# A nanobody against the sheet face of an AsnC/Lrp ligand-binding domain

An exposed β-sheet poses a mixed chemical problem. At this site, valine, isoleucine, leucine and aromatic side chains lay beside arginines, a glutamine and the open backbone of a C-terminal tail. A binder had to cover the hydrophobic surface without stripping water from polar groups and leaving them unpaired.

The target was an AsnC/Lrp ligand-binding domain-containing transcription regulator from the Terrabacteria group, possibly a single domain of the full protein. All structures, and every gain, loss or lack of effect described here, were estimated by computation rather than measured.

Target sequence: MVQAYVFIQAAMGKPSAVAEALRKLPEVRSAVVVTGPYDVIALVEADDLQVLGRVITEKIQTIEGVERTLTSLVTGI

Starting nanobody: EVQLLESGGGEVQPGGSLRLSCAASGFTYEIHFESWYRQAPGKQREWVSTIDSDGYTNYAESVKGRFTISRDNAKNTLYLQMSSLRAEDTAVYYCAKLALPPGGSPEDLYHYWGQGTLVTVKP

Structure prediction before any mutation:
């Protein structure tokens, strides 16, 4: 299993709807609207990096209002 | 400097309960996610639970109905209430927090880990 934070820029007026849509995905553990250069952060878990990449491209980037994403893998301990 | 210190681990009989605490200090950034992870000997790190800044909670399927995540913002402390403990819950438990500097970008991401607290469920 791998975990990642996905940072999302959303169209004007869309951040809350994007966060709600993200929370409905089984791979998304949580999502919040934030302030700053990005609008939403999601915590995503997938079986491996290949599955993570498909979730981002096929499920997350296709949500209405999602304009850009940036992925940061959870590493360390 | 931000530090996370877990406590509340120990030995317990099967079916028992423990409450883990994660005290945070030195925190000056906006925190977006607070999570518990665990790692048993010889296993990969496993996500257990997350509470986000909106108060939304989520749990790994293996702990749903038995574990409850919460936080006390006045005490700057994250909790994990564990009930109906089983041998497979034996692990070192870590708290983790995701924070960004004010106005920061993803390059400035801080993901903080505690040192861990051991939970042992006796046979």
């Amino acid at each position: 299993m791998v975990q990642a934070y996905v940072f999302i820029q959303a169209a004007m007026g869309k951040p809350s709807a994007v966060a709600e849509a993200l929370r409905k995905l089984p791979e998304v553990r949580s999502a919040v609207v934030v302030t700053g250069p990005y609008d939403v952060i999601a915590l995503v878990e997938a079986d491996d990096l290949q599955v993570l990449g498909r979730v981002i491209t096929e499920k997350i980037q296709t949500i209405e209002g999602v304009e850009r994403t940036l992925t940061s893998l959870v590493t360390g301990i | 400097e931000v530090q996370l210190l877990e406590s509340g681990g120990g030995e317990v009989q099967p079916g028992g309960s423990l409450r883990l605490s994660c005290a945070a200090s030195g925190f000056t950034y906006e925190i977006h996610f607070e999570s518990w992870y665990r790692q048993a000997p010889g296993k990969q790190r496993e996500w257990v639970s997350t509470i986000d800044s909106d108060g939304y909670t989520n749990y790994a399927e293996s702990v749903k109905g038995r574990f409850t995540i919460s936080r006390d913002n006045a005490k700057n402390t994250l909790y994990l209430q564990m009930s109906s403990l089983r041998a497979e819950d034996t692990a070192v438990y870590y708290c983790a927090k995701l924070a960004l500097p004010p106005g920061g970008s993803p390059e400035d991401l801080y993901h903080y880990w505690g040192q861990g607290t051991l939970v042992t469920v006796k046979p």

Numbering runs sequentially along each chain and follows no antibody scheme. Each variant carried one nanobody substitution and was compared with the parent sequence, meaning the best design up to that point.

## The CDR loops around the sheet

E30R reversed the charge of a CDR1 glutamate that had no lasting contact with the target. Predicted binding was essentially unchanged, and the parent sequence was kept. Arg30 found no steady partner either, which suggested that this position lay too far outside the interface for its charge to matter.

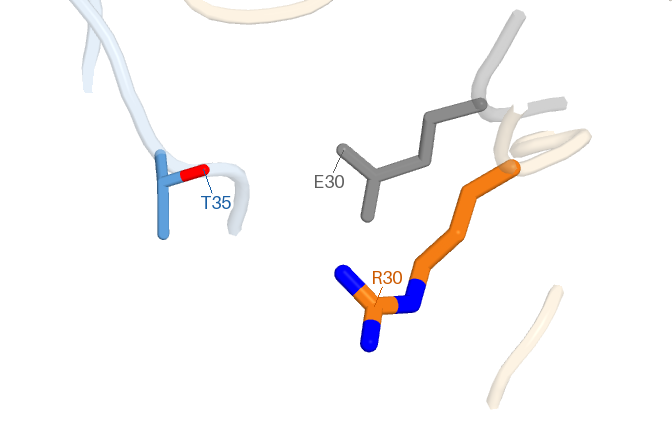
E30R near target Thr35, with the old side chain in gray, the new one in orange and target residues in blue. The close-ups each come from a single predicted structure, whose polar contacts are dashed; some don't hold up in repeat predictions, and the text doesn't count them.

In CDR3, H111W replaced a histidine that hydrogen-bonded to target Tyr5 and rested against both that ring and target Val74. The modelled interface deteriorated sharply, so His111 stayed. The variant could not be placed reliably on the target. The indole may have been too bulky for the space, though no dependable contacts were available to show it.

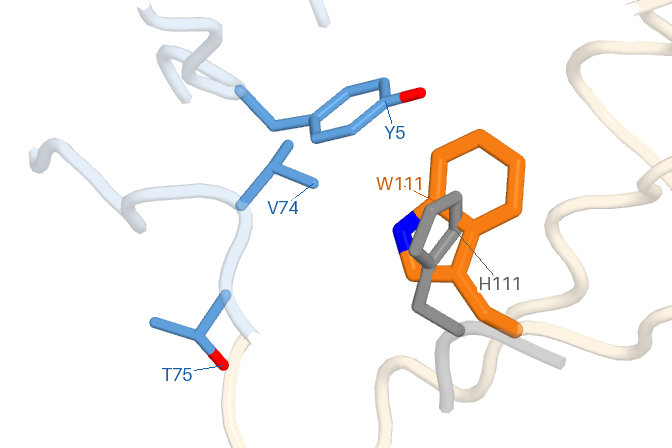
H111W with target Tyr5, Val74 and Thr75.

Asp52 in CDR2 formed a salt bridge with target Arg23, hydrogen-bonded to target Ser30 and lay against target Val32. With D52S, the nanobody was predicted to bind more tightly, and this became the parent sequence. Ser52 only grazed those residues, while binder Tyr37 gained a hydrogen bond to target Gln3. Because binder Asp54 already paired with Arg23, a neighbouring carboxylate may have cost more in repulsion and desolvation than it returned.

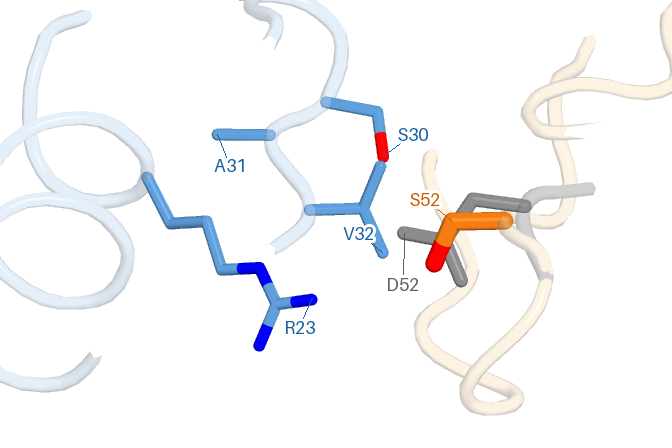
D52S with target Arg23, Ser30, Ala31 and Val32.

## CDR3, target Tyr5 and the target's tail

L98F put an aromatic ring in place of a leucine that leaned on target Tyr5. The modelled interface neither improved nor deteriorated, and leucine was retained. Phe98 kept that contact and also reached target Ile41, but the added hydrophobic coverage brought no evident benefit.

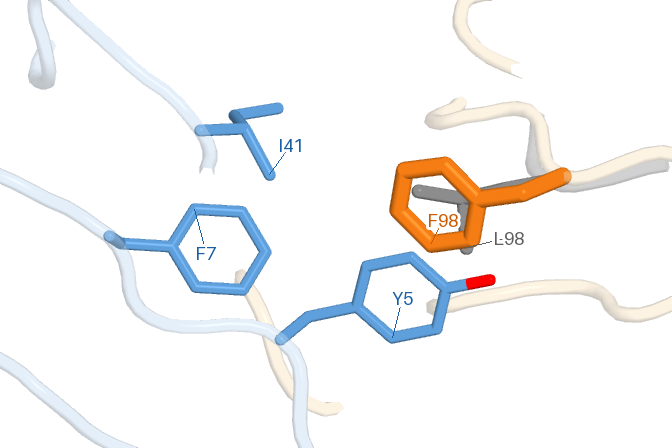
L98F with target Tyr5, Phe7 and Ile41.

H111E exchanged the histidine, still touching and hydrogen-bonded to target Tyr5, for glutamate. The modelled interface improved, and the substitution was carried forward alongside D52S. Glu111 lay against target Val74 and hydrogen-bonded to the side chain of target Thr75 and the backbone of Thr75 and Gly76. In the binder framework, Gln44 gained a hydrogen bond to the target's Met1 backbone, and Arg45 to target Gln3. The carboxylate probably suited the hydroxyl and exposed amide groups of the tail.

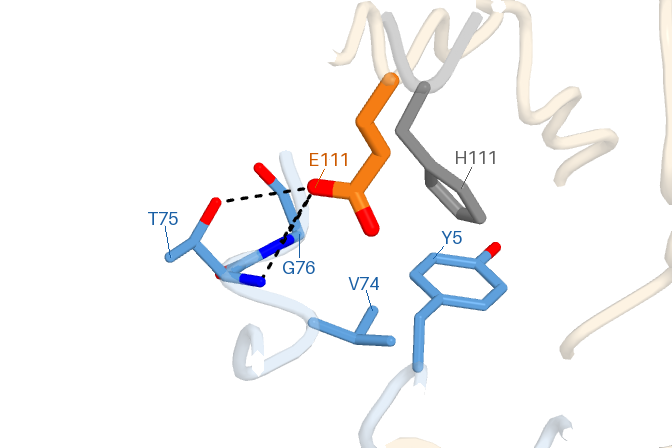
H111E with target Tyr5, Val74, Thr75 and Gly76.

E111K then reversed the charge of the residue holding that tail. The variant was predicted to bind far more weakly and was set aside. Lys111 merely rested on target Tyr5, and the new hydrogen bonds from binder Gln44 and Arg45 disappeared. In this parent sequence, lysine apparently gave up the tail without finding another polar partner.

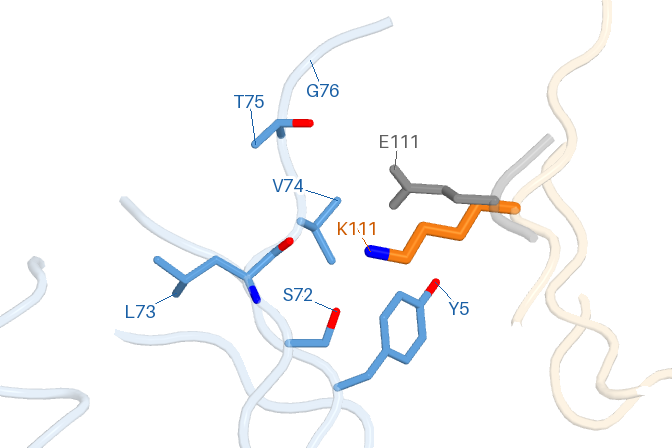
E111K with target Tyr5 and the stretch from Ser72 to Gly76.

L98F was repeated with Glu111 present, where the leucine now touched target Tyr5 and Ile41. This time the modelled interface deteriorated, leaving the parent sequence in place. Phe98 added target Phe7 to its contacts, but binder Glu111 lost its bond to the target's Gly76 backbone, and binder Gln44 and Arg45 lost theirs to target Met1 and Gln3. The larger ring may have disturbed polar contacts that the earlier parent sequence lacked.

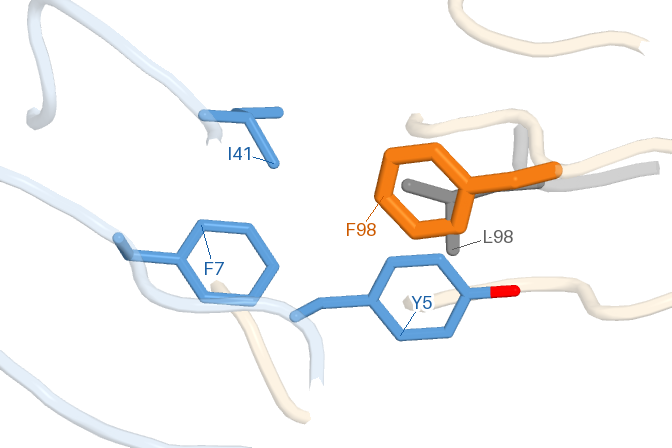
L98F with target Tyr5, Phe7 and Ile41.

## CDR2 and CDR1 along the target's Ser30 strand

Binder Tyr56 lay against target Arg23 and Ser30, and Y56E replaced its ring with a carboxylate. Much weaker binding was predicted, and the substitution was dropped. Glu56 did not pair with Arg23 and only brushed target Arg54, while binder Phe33 lost contact with target Ala31. A nearby arginine was apparently not enough to make an acid useful here.

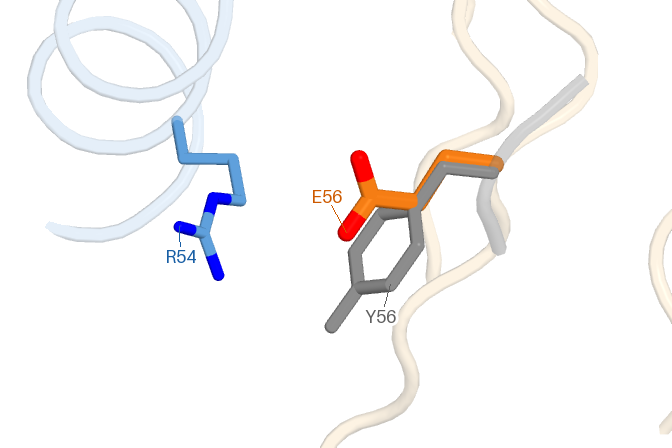
Y56E near target Arg54, with the old binder laid onto the new pose.

Y56A cut the same tyrosine, with its contacts to target Arg23 and Ser30, back to a methyl group. The modelled interface again deteriorated severely, and Tyr56 remained. No trustworthy binding arrangement emerged. Together, the two variants suggested that the ring's broad surface mattered.

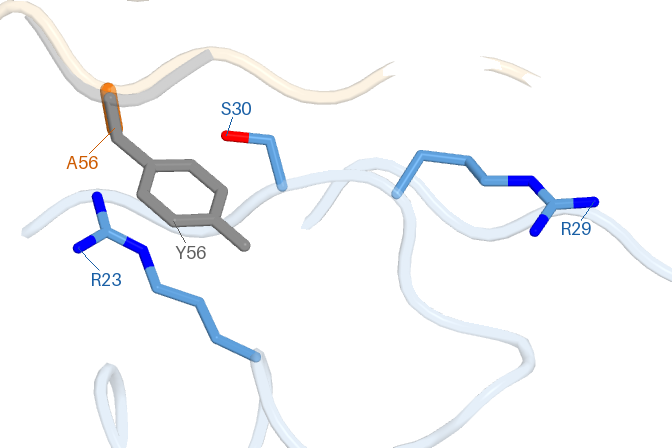
Y56A laid onto the parent sequence's pose, with target Arg23, Arg29 and Ser30.

In CDR1, H32L altered a histidine that sat on target Val34 and Ile41. The variant was predicted to bind about as tightly as the parent sequence and was not adopted. Leu32 kept Val34 and traded Ile41 for target Val32, while hydrogen bonds elsewhere were both gained and lost. One hydrophobic contact seemed to stand in for another.

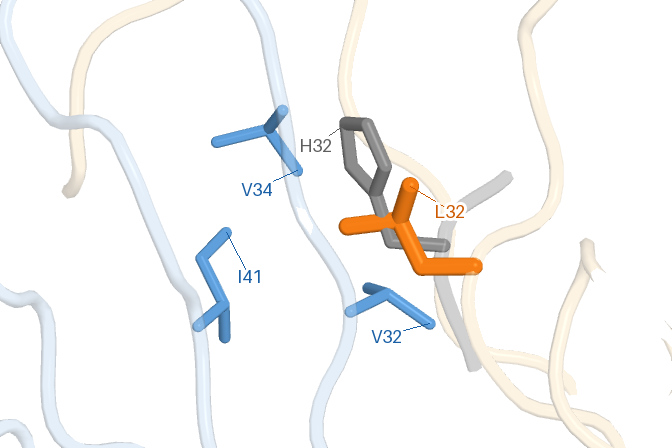
H32L with target Val32, Val34 and Ile41.

Its neighbour Phe33 covered target Tyr5, Ser30, Ala31, Val32, Ile41 and Ala42. On substitution to glutamate, F33E, the modelled interface deteriorated greatly, so phenylalanine was kept. Glu33 offered only a hydrogen bond to Ser30. The likely cost was twofold: lost packing, and a charge placed over a largely nonpolar patch.

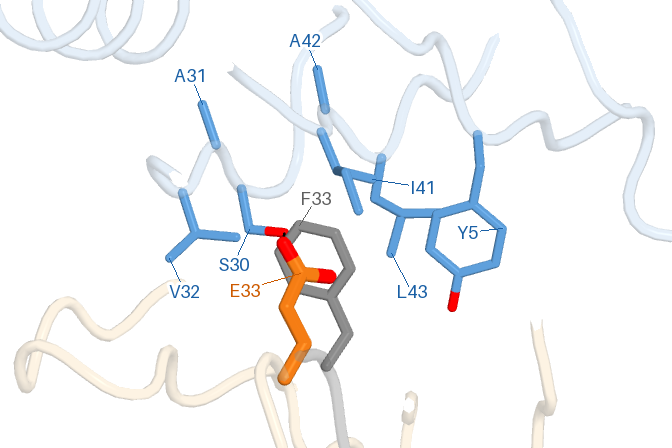
F33E with target Tyr5, Ser30 to Val32, and Ile41 to Leu43.

## The middle of the sheet and its polar borders

L98Y introduced a phenol where binder Leu98 met target Tyr5 and Ile41. The nanobody was predicted to bind more weakly, and the parent sequence stood. Tyr98 hydrogen-bonded to target Gln3 and touched target Tyr5, Leu43 and Val74. However, binder Gln44 and Arg45 lost their bonds to target Met1 and Gln3, and binder Thr50 left Leu43. As with phenylalanine, a large ring seemed to win contacts at the expense of other residues.

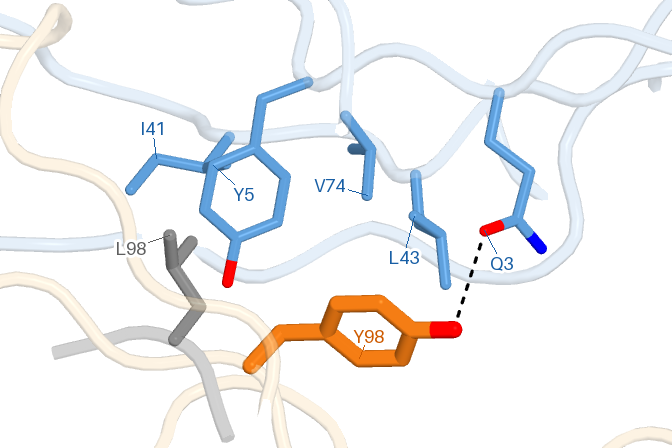
L98Y with target Gln3, Tyr5, Ile41, Leu43 and Val74.

D54N neutralised the CDR2 aspartate that formed a salt bridge with target Arg23 and touched target Val32. Predicted binding became far weaker, and Asp54 was retained. The variant had no well-defined position on the target. Since asparagine is nearly the same size and shape as aspartate, loss of the charge was the most plausible cause.

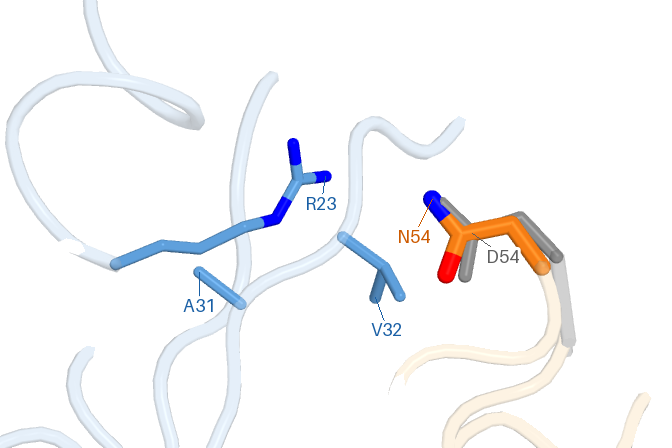
D54N with target Arg23, Ala31 and Val32.

E111L placed a hydrocarbon side chain where glutamate touched target Val74 and hydrogen-bonded to target Thr75 and Gly76. The modelled interface deteriorated markedly, and the variant was discarded. Leu111 settled on target Tyr5, and binder Trp113 no longer packed against Gly76. Leucine's side chain cannot form hydrogen bonds, which probably left the tail poorly held.

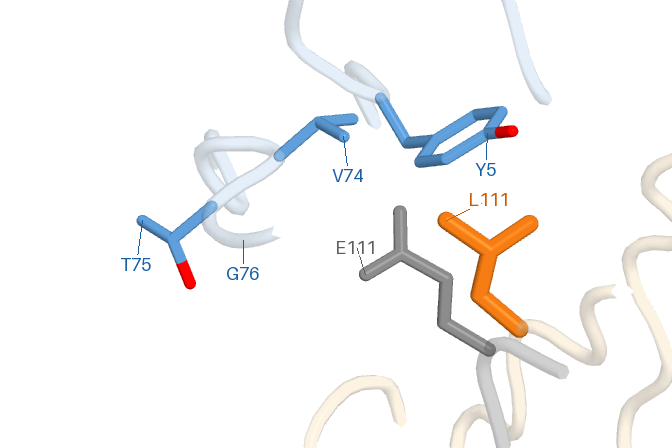
E111L with target Tyr5, Val74, Thr75 and Gly76.

F33P substituted proline for the ring spanning target Tyr5, Ser30 to Val32, Ile41 and Ala42. This variant was predicted to bind much more weakly and went no further. Its complex could not be modelled with confidence. Proline would cover little of the patch and might also have distorted the CDR1 backbone.

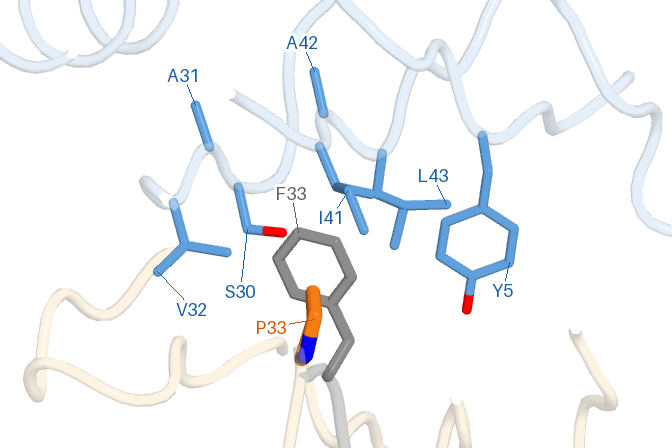
F33P with target Tyr5, Ser30 to Val32, and Ile41 to Leu43.

L98D brought a short acidic side chain to the position where leucine contacted target Tyr5 and Ile41. The modelled interface improved, and L98D joined D52S and H111E in the parent sequence. Asp98 stayed against Tyr5 and also hydrogen-bonded to it. Binder Leu109 gained contact with that ring as binder Phe33 lost it, and binder Tyr37 regained its bond to target Gln3. A compact partner for the tyrosine hydroxyl seemed more useful here than added bulk.

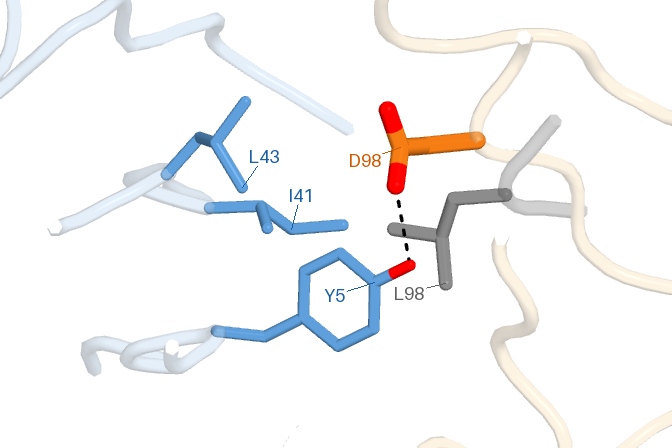
L98D with target Tyr5, Ile41 and Leu43.

## The flanks at target Arg23, Gln3 and Arg29

S52D restored the original aspartate where binder Ser52 now rested on target Val32. Weaker binding was predicted, so serine stayed. Asp52 kept that contact and recovered its salt bridge to target Arg23 and hydrogen bond to target Ser30. Among other shifts, binder His32 lost target Ile41 and binder Phe33 lost target Ala42. Serine had now been preferred in two backgrounds, consistent with a penalty for crowding acids together, although the direct contacts alone did not explain the preference.

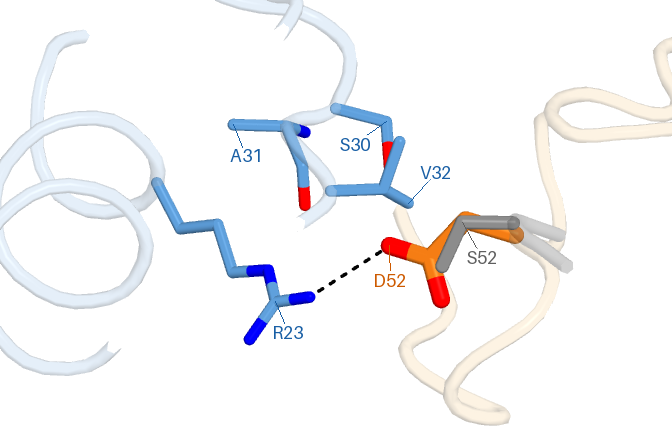
S52D with target Arg23, Ser30, Ala31 and Val32.

E111K was repeated with Asp98 present. In this parent sequence, binder Glu111 touched target Val74 and hydrogen-bonded through its own backbone to target Tyr5. The variant was predicted to bind far more tightly and became the parent sequence. Lys111 preserved those contacts, hydrogen-bonded to target Gln3 and reached target Ile77.

Only L98D distinguished this variant from the earlier E111K variant, so the opposite outcome depended on position 98. With Asp98 present, Glu111 had already lost its hydrogen bonds to the tail. Lysine may have relieved repulsion between the two binder acids, and Asp98 may have helped steer it toward Gln3.

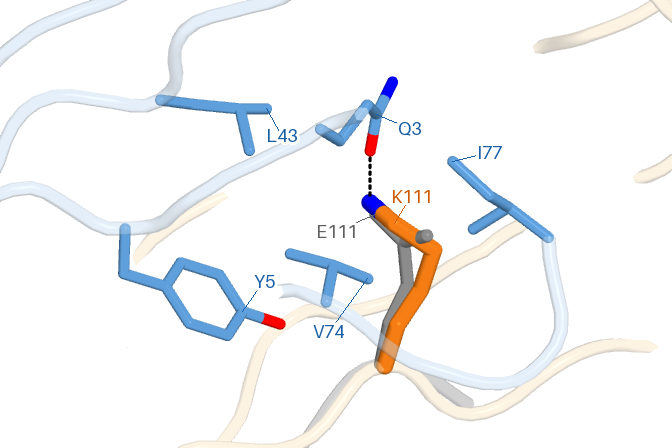
E111K with target Gln3, Tyr5, Leu43, Val74 and Ile77.

N58I replaced a CDR2 asparagine that hydrogen-bonded to the backbone of target Arg29. The modelled interface deteriorated steeply, and Asn58 was kept. No reliable placement was found for the variant. Isoleucine's side chain could not have supplied that bond, and its branched shape may have fitted poorly against the strand.

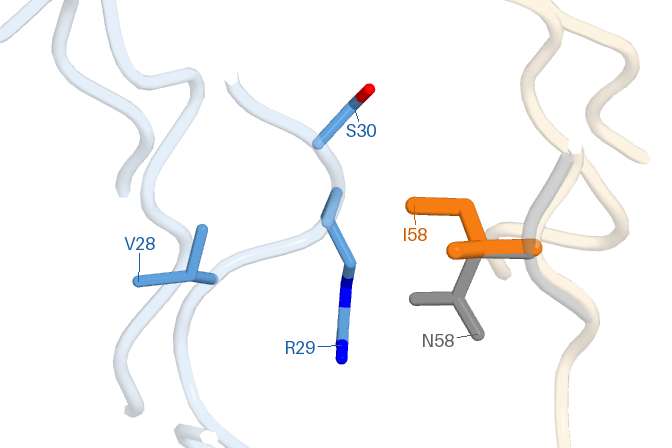
N58I laid onto the parent sequence's pose, with target Val28, Arg29 and Ser30.

## The interface as a whole

The best design carried D52S, L98D and H111K relative to the starting nanobody. It was predicted to bind far more tightly than the start, and its interface was modelled with confidence.

Final nanobody: EVQLLESGGGEVQPGGSLRLSCAASGFTYEIHFESWYRQAPGKQREWVSTISSDGYTNYAESVKGRFTISRDNAKNTLYLQMSSLRAEDTAVYYCAKDALPPGGSPEDLYKYWGQGTLVTVKP

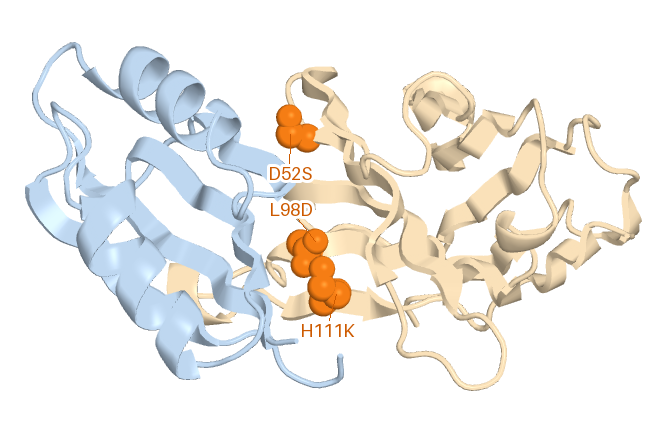
The whole final complex, with the target in pale blue, the binder in pale orange and the side chains that differ from the start as orange spheres.

The predictions favored an aromatic anchor surrounded by well-placed polar groups. Binder Phe33 covered the hydrophobic patch around target Val32, Ile41 and Leu43. In CDR2, the preferred side chains were an acid at 54 and an aromatic ring at 56, both against target Arg23, with an amide at 58 for the target's Arg29 backbone and a small, neutral serine at 52. In CDR3, the favored combination was Asp98, bonding to target Tyr5, with Lys111 reaching target Gln3 and the tail. Binder positions 30 and 32 each tolerated the one substitution tried.

The predictions argued against removing the rings at binder positions 33 and 56, neutralising Asp54, returning an acid to 52 or putting a hydrophobic side chain at 58 or 111. Aromatic bulk at 98 was neutral at best, despite its extra contacts. Positions 98 and 111 were best chosen as a pair, since lysine at 111 was strongly disfavored with Leu98 and strongly favored with Asp98.